The binder covers a surface of a bacterial HIT domain-containing protein formed by the target's N-terminal helix and the loop after it, neighboring loops, and a stretch near the C-terminus. This surface mixes nonpolar side chains with charged groups and exposed backbone. The binder is a helical miniprotein of 78 residues that makes most of its contacts through helix 1, with support from helix 3.

Target sequence: MSSVFTKIINGELPGRFVYRDDAVVVFLTIEPLRYGHVLVVPVEEVDKWTDLDPRIWGRVNEVAQNVGRAVIEAFGSSRAGYIIAGFDVPHAHIHVFPTDRMSEYDFANQMAADATDPAKMDEAAEKIRAALGTDENGRPH

Starting binder: MSSSSDDVDYLLRILRQLARSFRAFGSEEAEAILAEFKREFRRIFAAHGSSSDSDDFFARLTRFYKYYQRRYEELKRR

The two are predicted to dock like this:
């Protein structure tokens, strides 16, 4: 049985992709802490990040670091946030988001999907892609 | 693939965002498409209420999403 994230990766469910290669996919969460909040997700479906192959784990973090730099560039934030939680979807993923203060590290304050502005979501994806040099499917130019 | 409540819930959230995109677009054409969207969405739910096949429901919602996402992209191209 595939996870929701595997279905997004395979195109069975929609996503706003900003980066993609054979091992890692990055797309906007539909319920962001701030516009520009993405999920960095290994293609390999493993529930807990502590169970990932070390080489895949290393690649996931290389991508997360590049994406962190891209969200800072795209949004002008002082920092990029980095969170691993993993209680909702049994597929390892890293939350990366632009951030300027500790109070933004609170999932109780995430925007509901239907409260997001679709133009700002599209703009966020475009800005991150521009910073990463990727096309509308997240593939590097 | 078997559908689950998580898959349907995710897709319903995306559909609500798409409806908001049509509303935010603000043209007469976008409003007409949104009205159609709402009628067809209700029809899918009515049909599901008379059937308990959740794989069929997920497949119908997925096709519904792809159709209206395409309509929205075409509207943006103008």
């Amino acid at each position: 049985m595939s996870s929701v994230f595997t279905k997004i990766i395979n195109g069975e469910l929609p996503g706003r992709f900003v980066y993609r290669d054979d091992a890692v996919v990055v797309f906007l969460t539909i319920e962001p802490l701030r516009y520009g909040h993405v999920l960095v997700v290994p293609v390999e479906e493993v529930d807990k990040w502590t169970d990932l192959d070390p080489r895949i784990w290393g690649r996931v973090n290389e991508v997360a670091q590049n994406v962190g730099r891209a969200v800072i560039e795209a949004f002008g934030s002082s920092r990029a946030g980095y969170i691993i939680a993993g209680f909702d979807v049994p597929h390892a993923h890293i939350h990366v988001f632009p951030t300027d203060r500790m109070s933004e590290y609170d999932f109780a304050n995430q925007m509901a999907a239907d409260a997001t502005d679709p133009a700002k979501m599209d703009e966020a994806a475009e800005k991150i892609r521009a910073a990463l040099g990727t096309d509308e499917n997240g593939r590097p130019h | 693939m078997s559908s689950s409540s998580d898959d349907v819930d995710y897709l319903l959230r995306i559909l609500r965002q798409l409806a908001r995109s049509f509303r935010a677009f603000g043209s007469e054409e976008a409003e007409a498409i949104l009205a159609e969207f709402k009628r067809e969405f209700r029809r899918i739910f009515a049909a599901h209420g008379s059937s308990s096949d959740s794989d069929d429901f997920f497949a119908r919602l997925t096709r519904f999403y792809k159709y209206y996402q395409r309509r929205y992209e075409e509207l943006k191209r103008r």

All structures and binding effects described here are computed, not measured. Each mutant is made from, and compared with, the current lead, which at first is the starting binder.

Our model estimates that M1D leaves binding about the same. The binder's M1, in the N-terminal loop, lies against target K7. Aspartate could in principle pair with that lysine, but the mutant cannot be placed reliably, so its contacts are unknown. The edit is not kept.

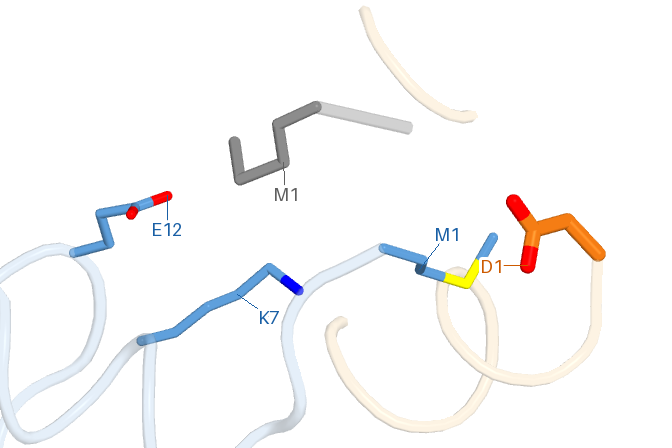
M1D, laid onto the earlier pose, is shown near target M1, K7 and E12, with the old side chain gray, the new one orange and target residues blue. Dashes in these pictures mark polar contacts in a single prediction; only those that persist from model to model count as bonds in the text.

Carrying M1N+D7L+Q17W+K66V, the binder is predicted to attach less firmly. In helix 1 of the lead, D7 forms a salt bridge with target K7, and Q17 hydrogen-bonds to target T116. Binder M1 also meets that lysine, while K66 in helix 3 only grazes target G11. Losing the polar pairings is a plausible cost, but the mutant's position is uncertain and no single edit can be blamed. The lead stands.

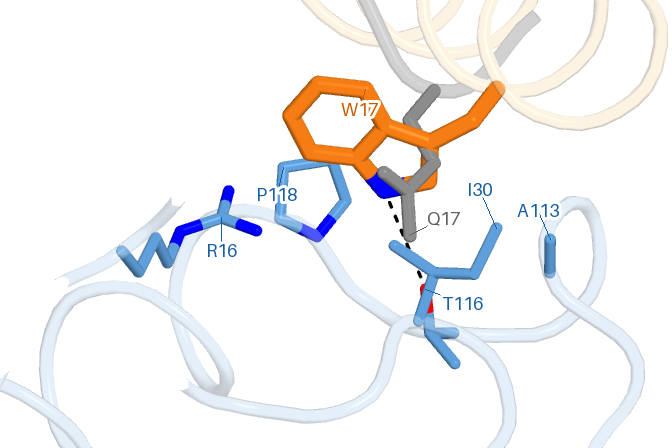
Q17W is shown with target R16, I30, A113, T116 and P118.

If A24Q is introduced, binding is expected to stay about the same. A24, in helix 1, has no lasting contact with the target. The longer glutamine just brushes target D117 and P118, apparently too lightly to matter, and is not kept.

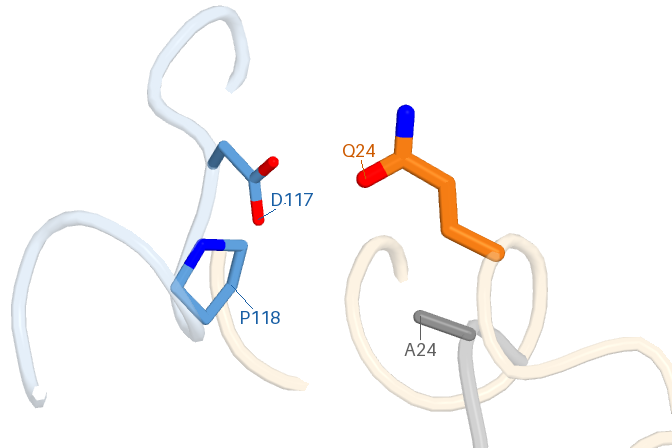
A24Q is shown with target D117 and P118.

For this binder, D6Q is predicted to help binding. D6, early in helix 1, makes only a glancing contact with target V4, whereas glutamine hydrogen-bonds to the backbone of target D88. A longer, neutral side chain probably suits this spot because it reaches the loop without bringing a negative charge toward an aspartate. This mutant becomes the current lead.

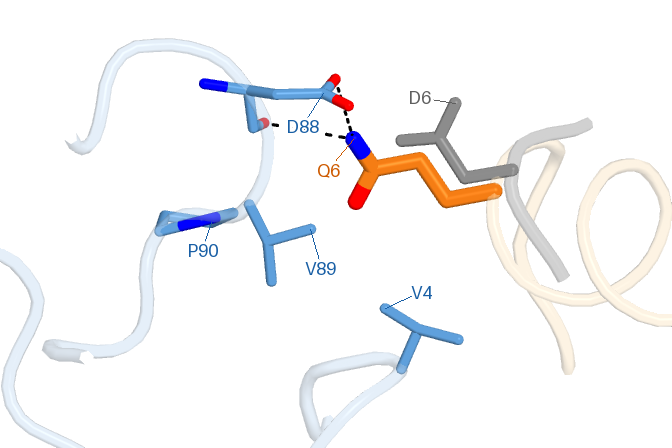
D6Q is shown with target V4, D88, V89 and P90.

The model estimates that F22I makes little difference to binding. Neither side chain at this helix 1 position engages the target consistently. Binder R20 loses its packing against target A115, at no evident cost. F22 stays.

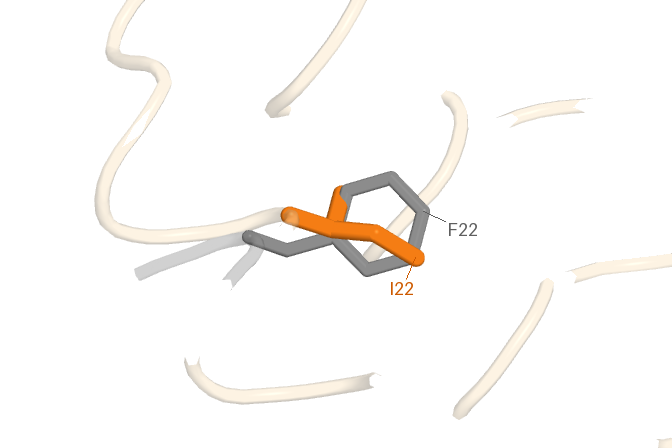
F22I is shown with no target residue close enough to draw.

With S3R+R13L+R20L+F58P, the binder is expected to attach far less firmly. In the lead, binder S3 lies at the fringe, near target M1. Binder R13 forms a salt bridge with target E31, R20 hydrogen-bonds to the backbone of target A115 and T116, and F58 rests on target L13. Leucine cannot make those polar bonds, and proline may disrupt helix 3. No reliable pose emerges and the effects cannot be separated. All four edits are dropped.

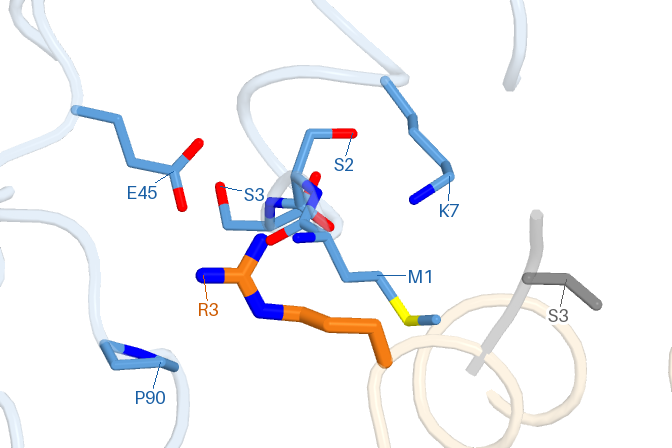
S3R, laid onto the earlier pose, is shown with target M1, S2, S3, K7, E45 and P90.

If Y10A is introduced, predicted binding weakens greatly. Y10, in helix 1, nestles among target V4, I8, L13 and I30 and hydrogen-bonds to the backbone of target P14. Alanine can neither fill that nonpolar patch nor make the side-chain bond, and the mutant has no dependable pose. The tyrosine appears to be an anchor, and it stays.

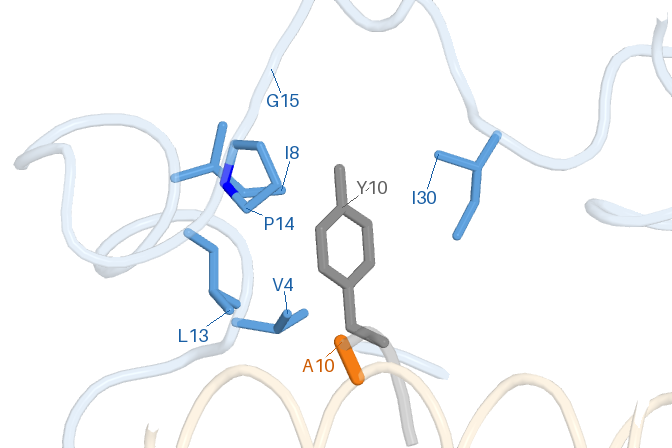
Y10A is shown with target V4, I8, L13, P14, G15 and I30.

For this binder, S4T+Q6M+Y10W+R13K hinders binding in the model. T4 loses serine's light touch on target M1, and M6 packs against target D88 without glutamine's hydrogen bond. W10 gains target F5 but gives up target L13 and the bond to P14. K13 keeps the salt bridge to target E31 and adds target A113, while binder F58 now meets target K7. The lost hydrogen bonds may outweigh the new packing, though the edits are not separated here. The lead is unchanged.

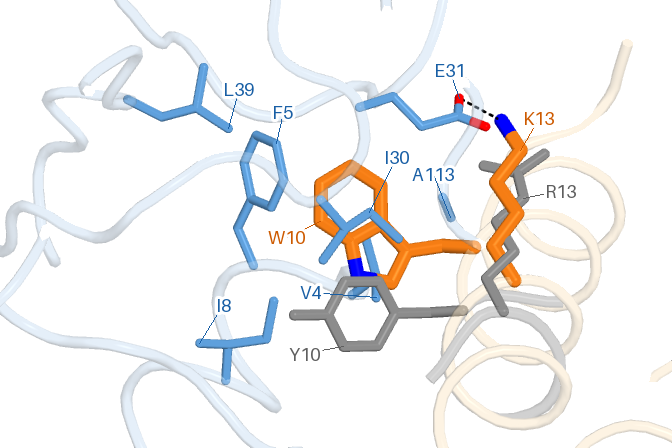
Y10W and R13K are shown with target V4, F5, I8, I30, E31, L39 and A113.

Our model estimates that R70A has essentially no effect on binding. Neither arginine nor alanine at this helix 3 position holds a contact with the target, and the edit is not kept.

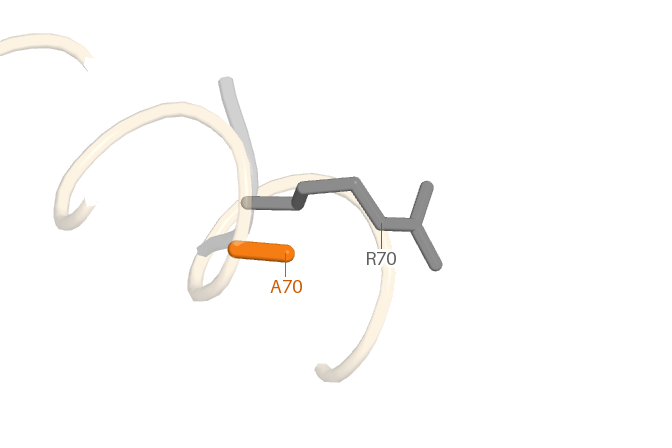
R70A is shown with no target residue near enough to draw.

Carrying R13K alone, the binder is predicted to attach more firmly. Like arginine, lysine at this helix 1 position packs against target I30 and E31 and pairs with the glutamate's charge, but it also meets target A113. Its slimmer tip may fit the space better. This mutant becomes the current lead, and it suggests that the earlier loss with S4T+Q6M+Y10W+R13K arose from the accompanying edits.

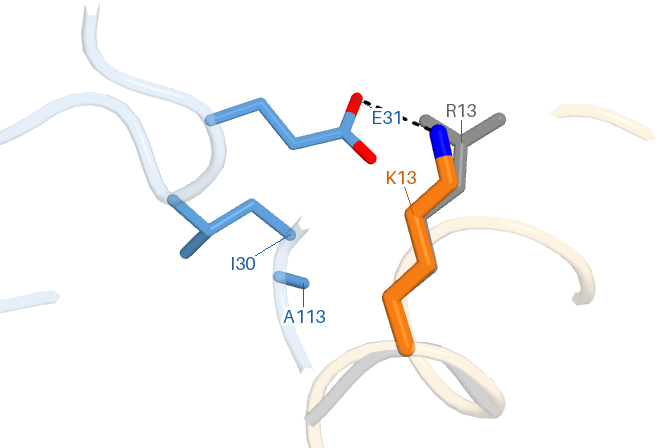
R13K is shown with target I30, E31 and A113.

If R20V is introduced, binding is expected to improve. R20, in helix 1, lies against target A115 and hydrogen-bonds to the backbone of target D114, A115 and T116. Valine gives up these bonds and packs against target D114 and P118. A compact nonpolar group may gain more beside the proline ring than a flexible arginine gains from bonds that compete with water. The edit joins the current lead.

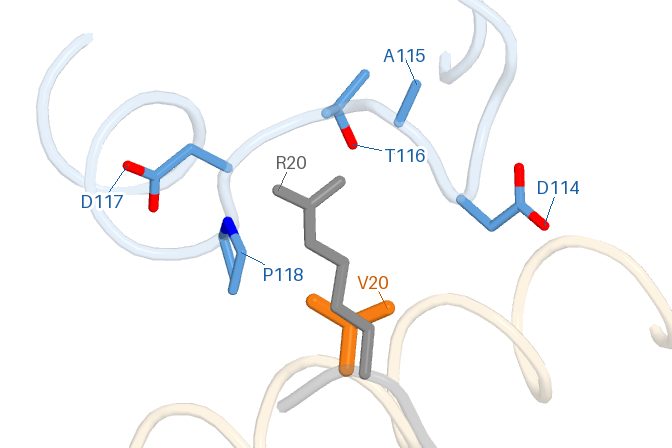
R20V is shown with target D114, A115, T116, D117 and P118.

For this binder, L11F is predicted to hinder binding severely. L11, in helix 1, rests on target L13. Phenylalanine keeps that contact and adds target P14, and the backbone of binder S2 gains a hydrogen bond to target K7. These contacts do not explain the loss, although the larger ring may crowd the site. L11 stays.

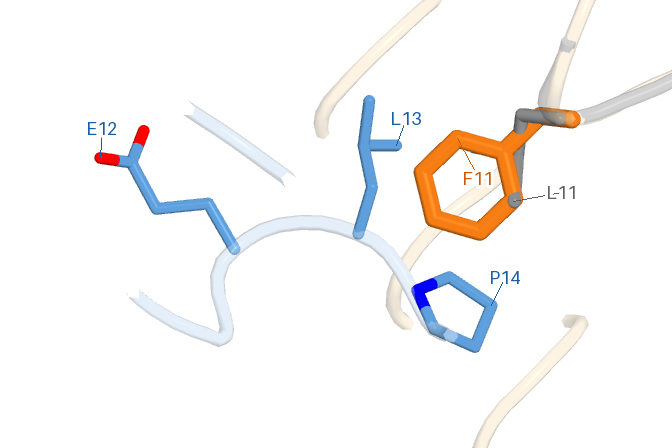
L11F is shown with target E12, L13 and P14.

The model estimates that S2V leaves binding much as it was. Binder S2, in the N-terminal loop, only skims target M1 and K7. Valine packs against that methionine and bonds to the lysine through its own backbone, while binder Q6 picks up target V89. The added contacts bring no clear benefit, and the edit is set aside.

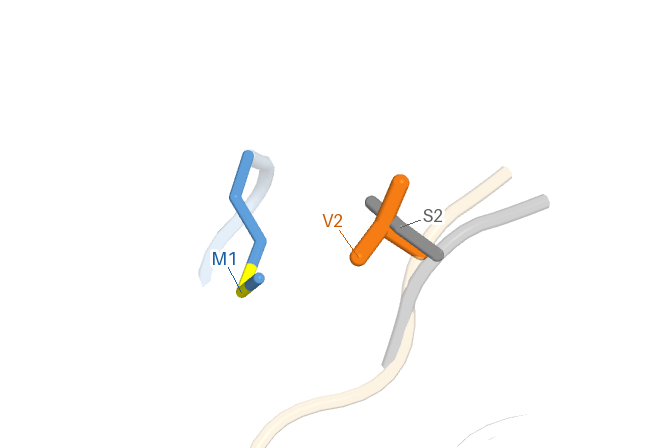
S2V is shown with target M1.

Carrying A24Q, the current lead is expected to attach with about equal firmness. Glutamine now hydrogen-bonds to target D117, which alanine does not reach, but binder Q17 loses its bond to the backbone of target A113. One change may offset the other, and A24 stays.

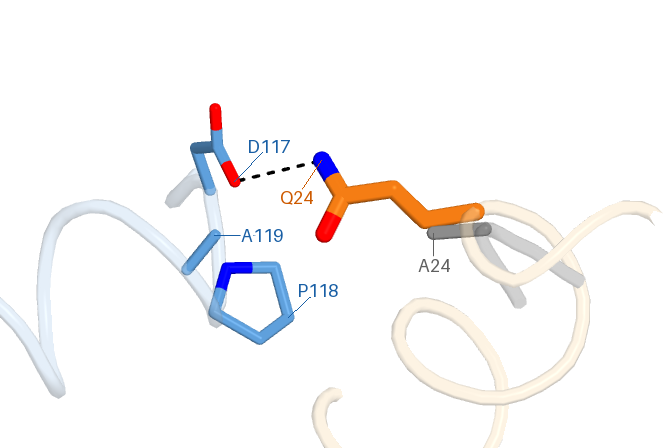
A24Q is shown with target D117, P118 and A119.

If M1S+S2V+S3V+D56G is introduced, predicted binding improves. In the binder's N-terminal loop, S1 hydrogen-bonds to target E12, where methionine had only packed. V2 again packs against target M1 and makes a backbone bond to target K7, and V3, like the serine before it, merely grazes target M1. Position 56, in helix 3, has no lasting target contact with either residue. A better-secured N-terminus is a plausible cause, but S2V alone was neutral and the other edits are not isolated. All four enter the current lead.

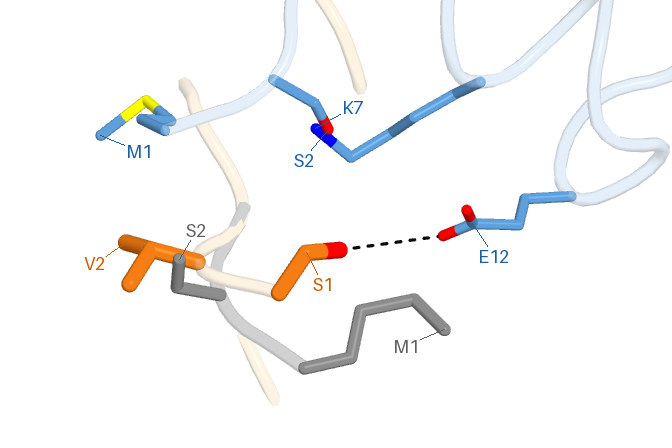
M1S and S2V are shown with target M1, S2, K7 and E12.

For this new lead, A24Q is binding-neutral in the model. Glutamine again supplies a hydrogen bond to target D117 that alanine lacks. A bond at the rim of the interface may be worth little more than the bonds to water it replaces. The edit is not kept.

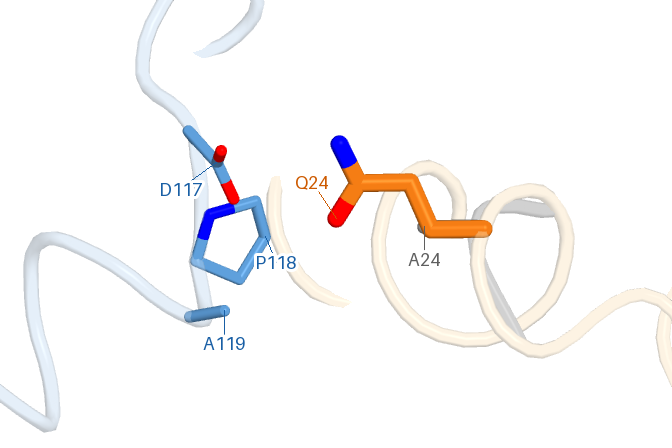
A24Q is shown beside target D117, P118 and A119.

The best design overall carries M1S+S2V+S3V+D6Q+R13K+R20V+D56G. It has a confidently modelled interface and is predicted to bind far better than the starting binder.

Final binder: SVVSSQDVDYLLKILRQLAVSFRAFGSEEAEAILAEFKREFRRIFAAHGSSSDSDGFFARLTRFYKYYQRRYEELKRR

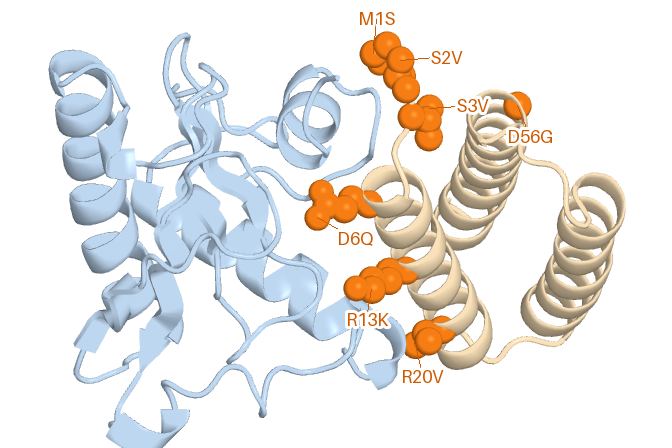
The whole final complex is shown with the target pale blue, the binder pale orange and side chains that differ from the start as orange spheres.

The predictions favor a binder anchored by tyrosine at position 10, which fills the patch formed by target V4, I8, L13 and I30 and bonds to the backbone of target P14. Beside it, leucine suits position 11, and binder I14, F58 and Y65 complete the packing over target L13 and P14. Around this core, the model prefers neutral glutamine at position 6 for the target's D88 loop, lysine at 13 for target E31, and compact valine at 20, which joins binder S21 against target P118.

The best design also retains binder D7 opposite target K7 and binder Q17 opposite target A113 and T116, and it engages target E12 and M1 through its own S1 and V2. Of these positions, 7 and 17 are never changed alone, and the N-terminal edits help only within a group. The predictions argue against shrinking Y10 to alanine or enlarging L11 to phenylalanine, and they warrant caution about stripping several polar contacts at once or placing proline in helix 3. The substitutions tried at binder positions 22, 24 and 70 offer no predicted gain, even when one adds a hydrogen bond.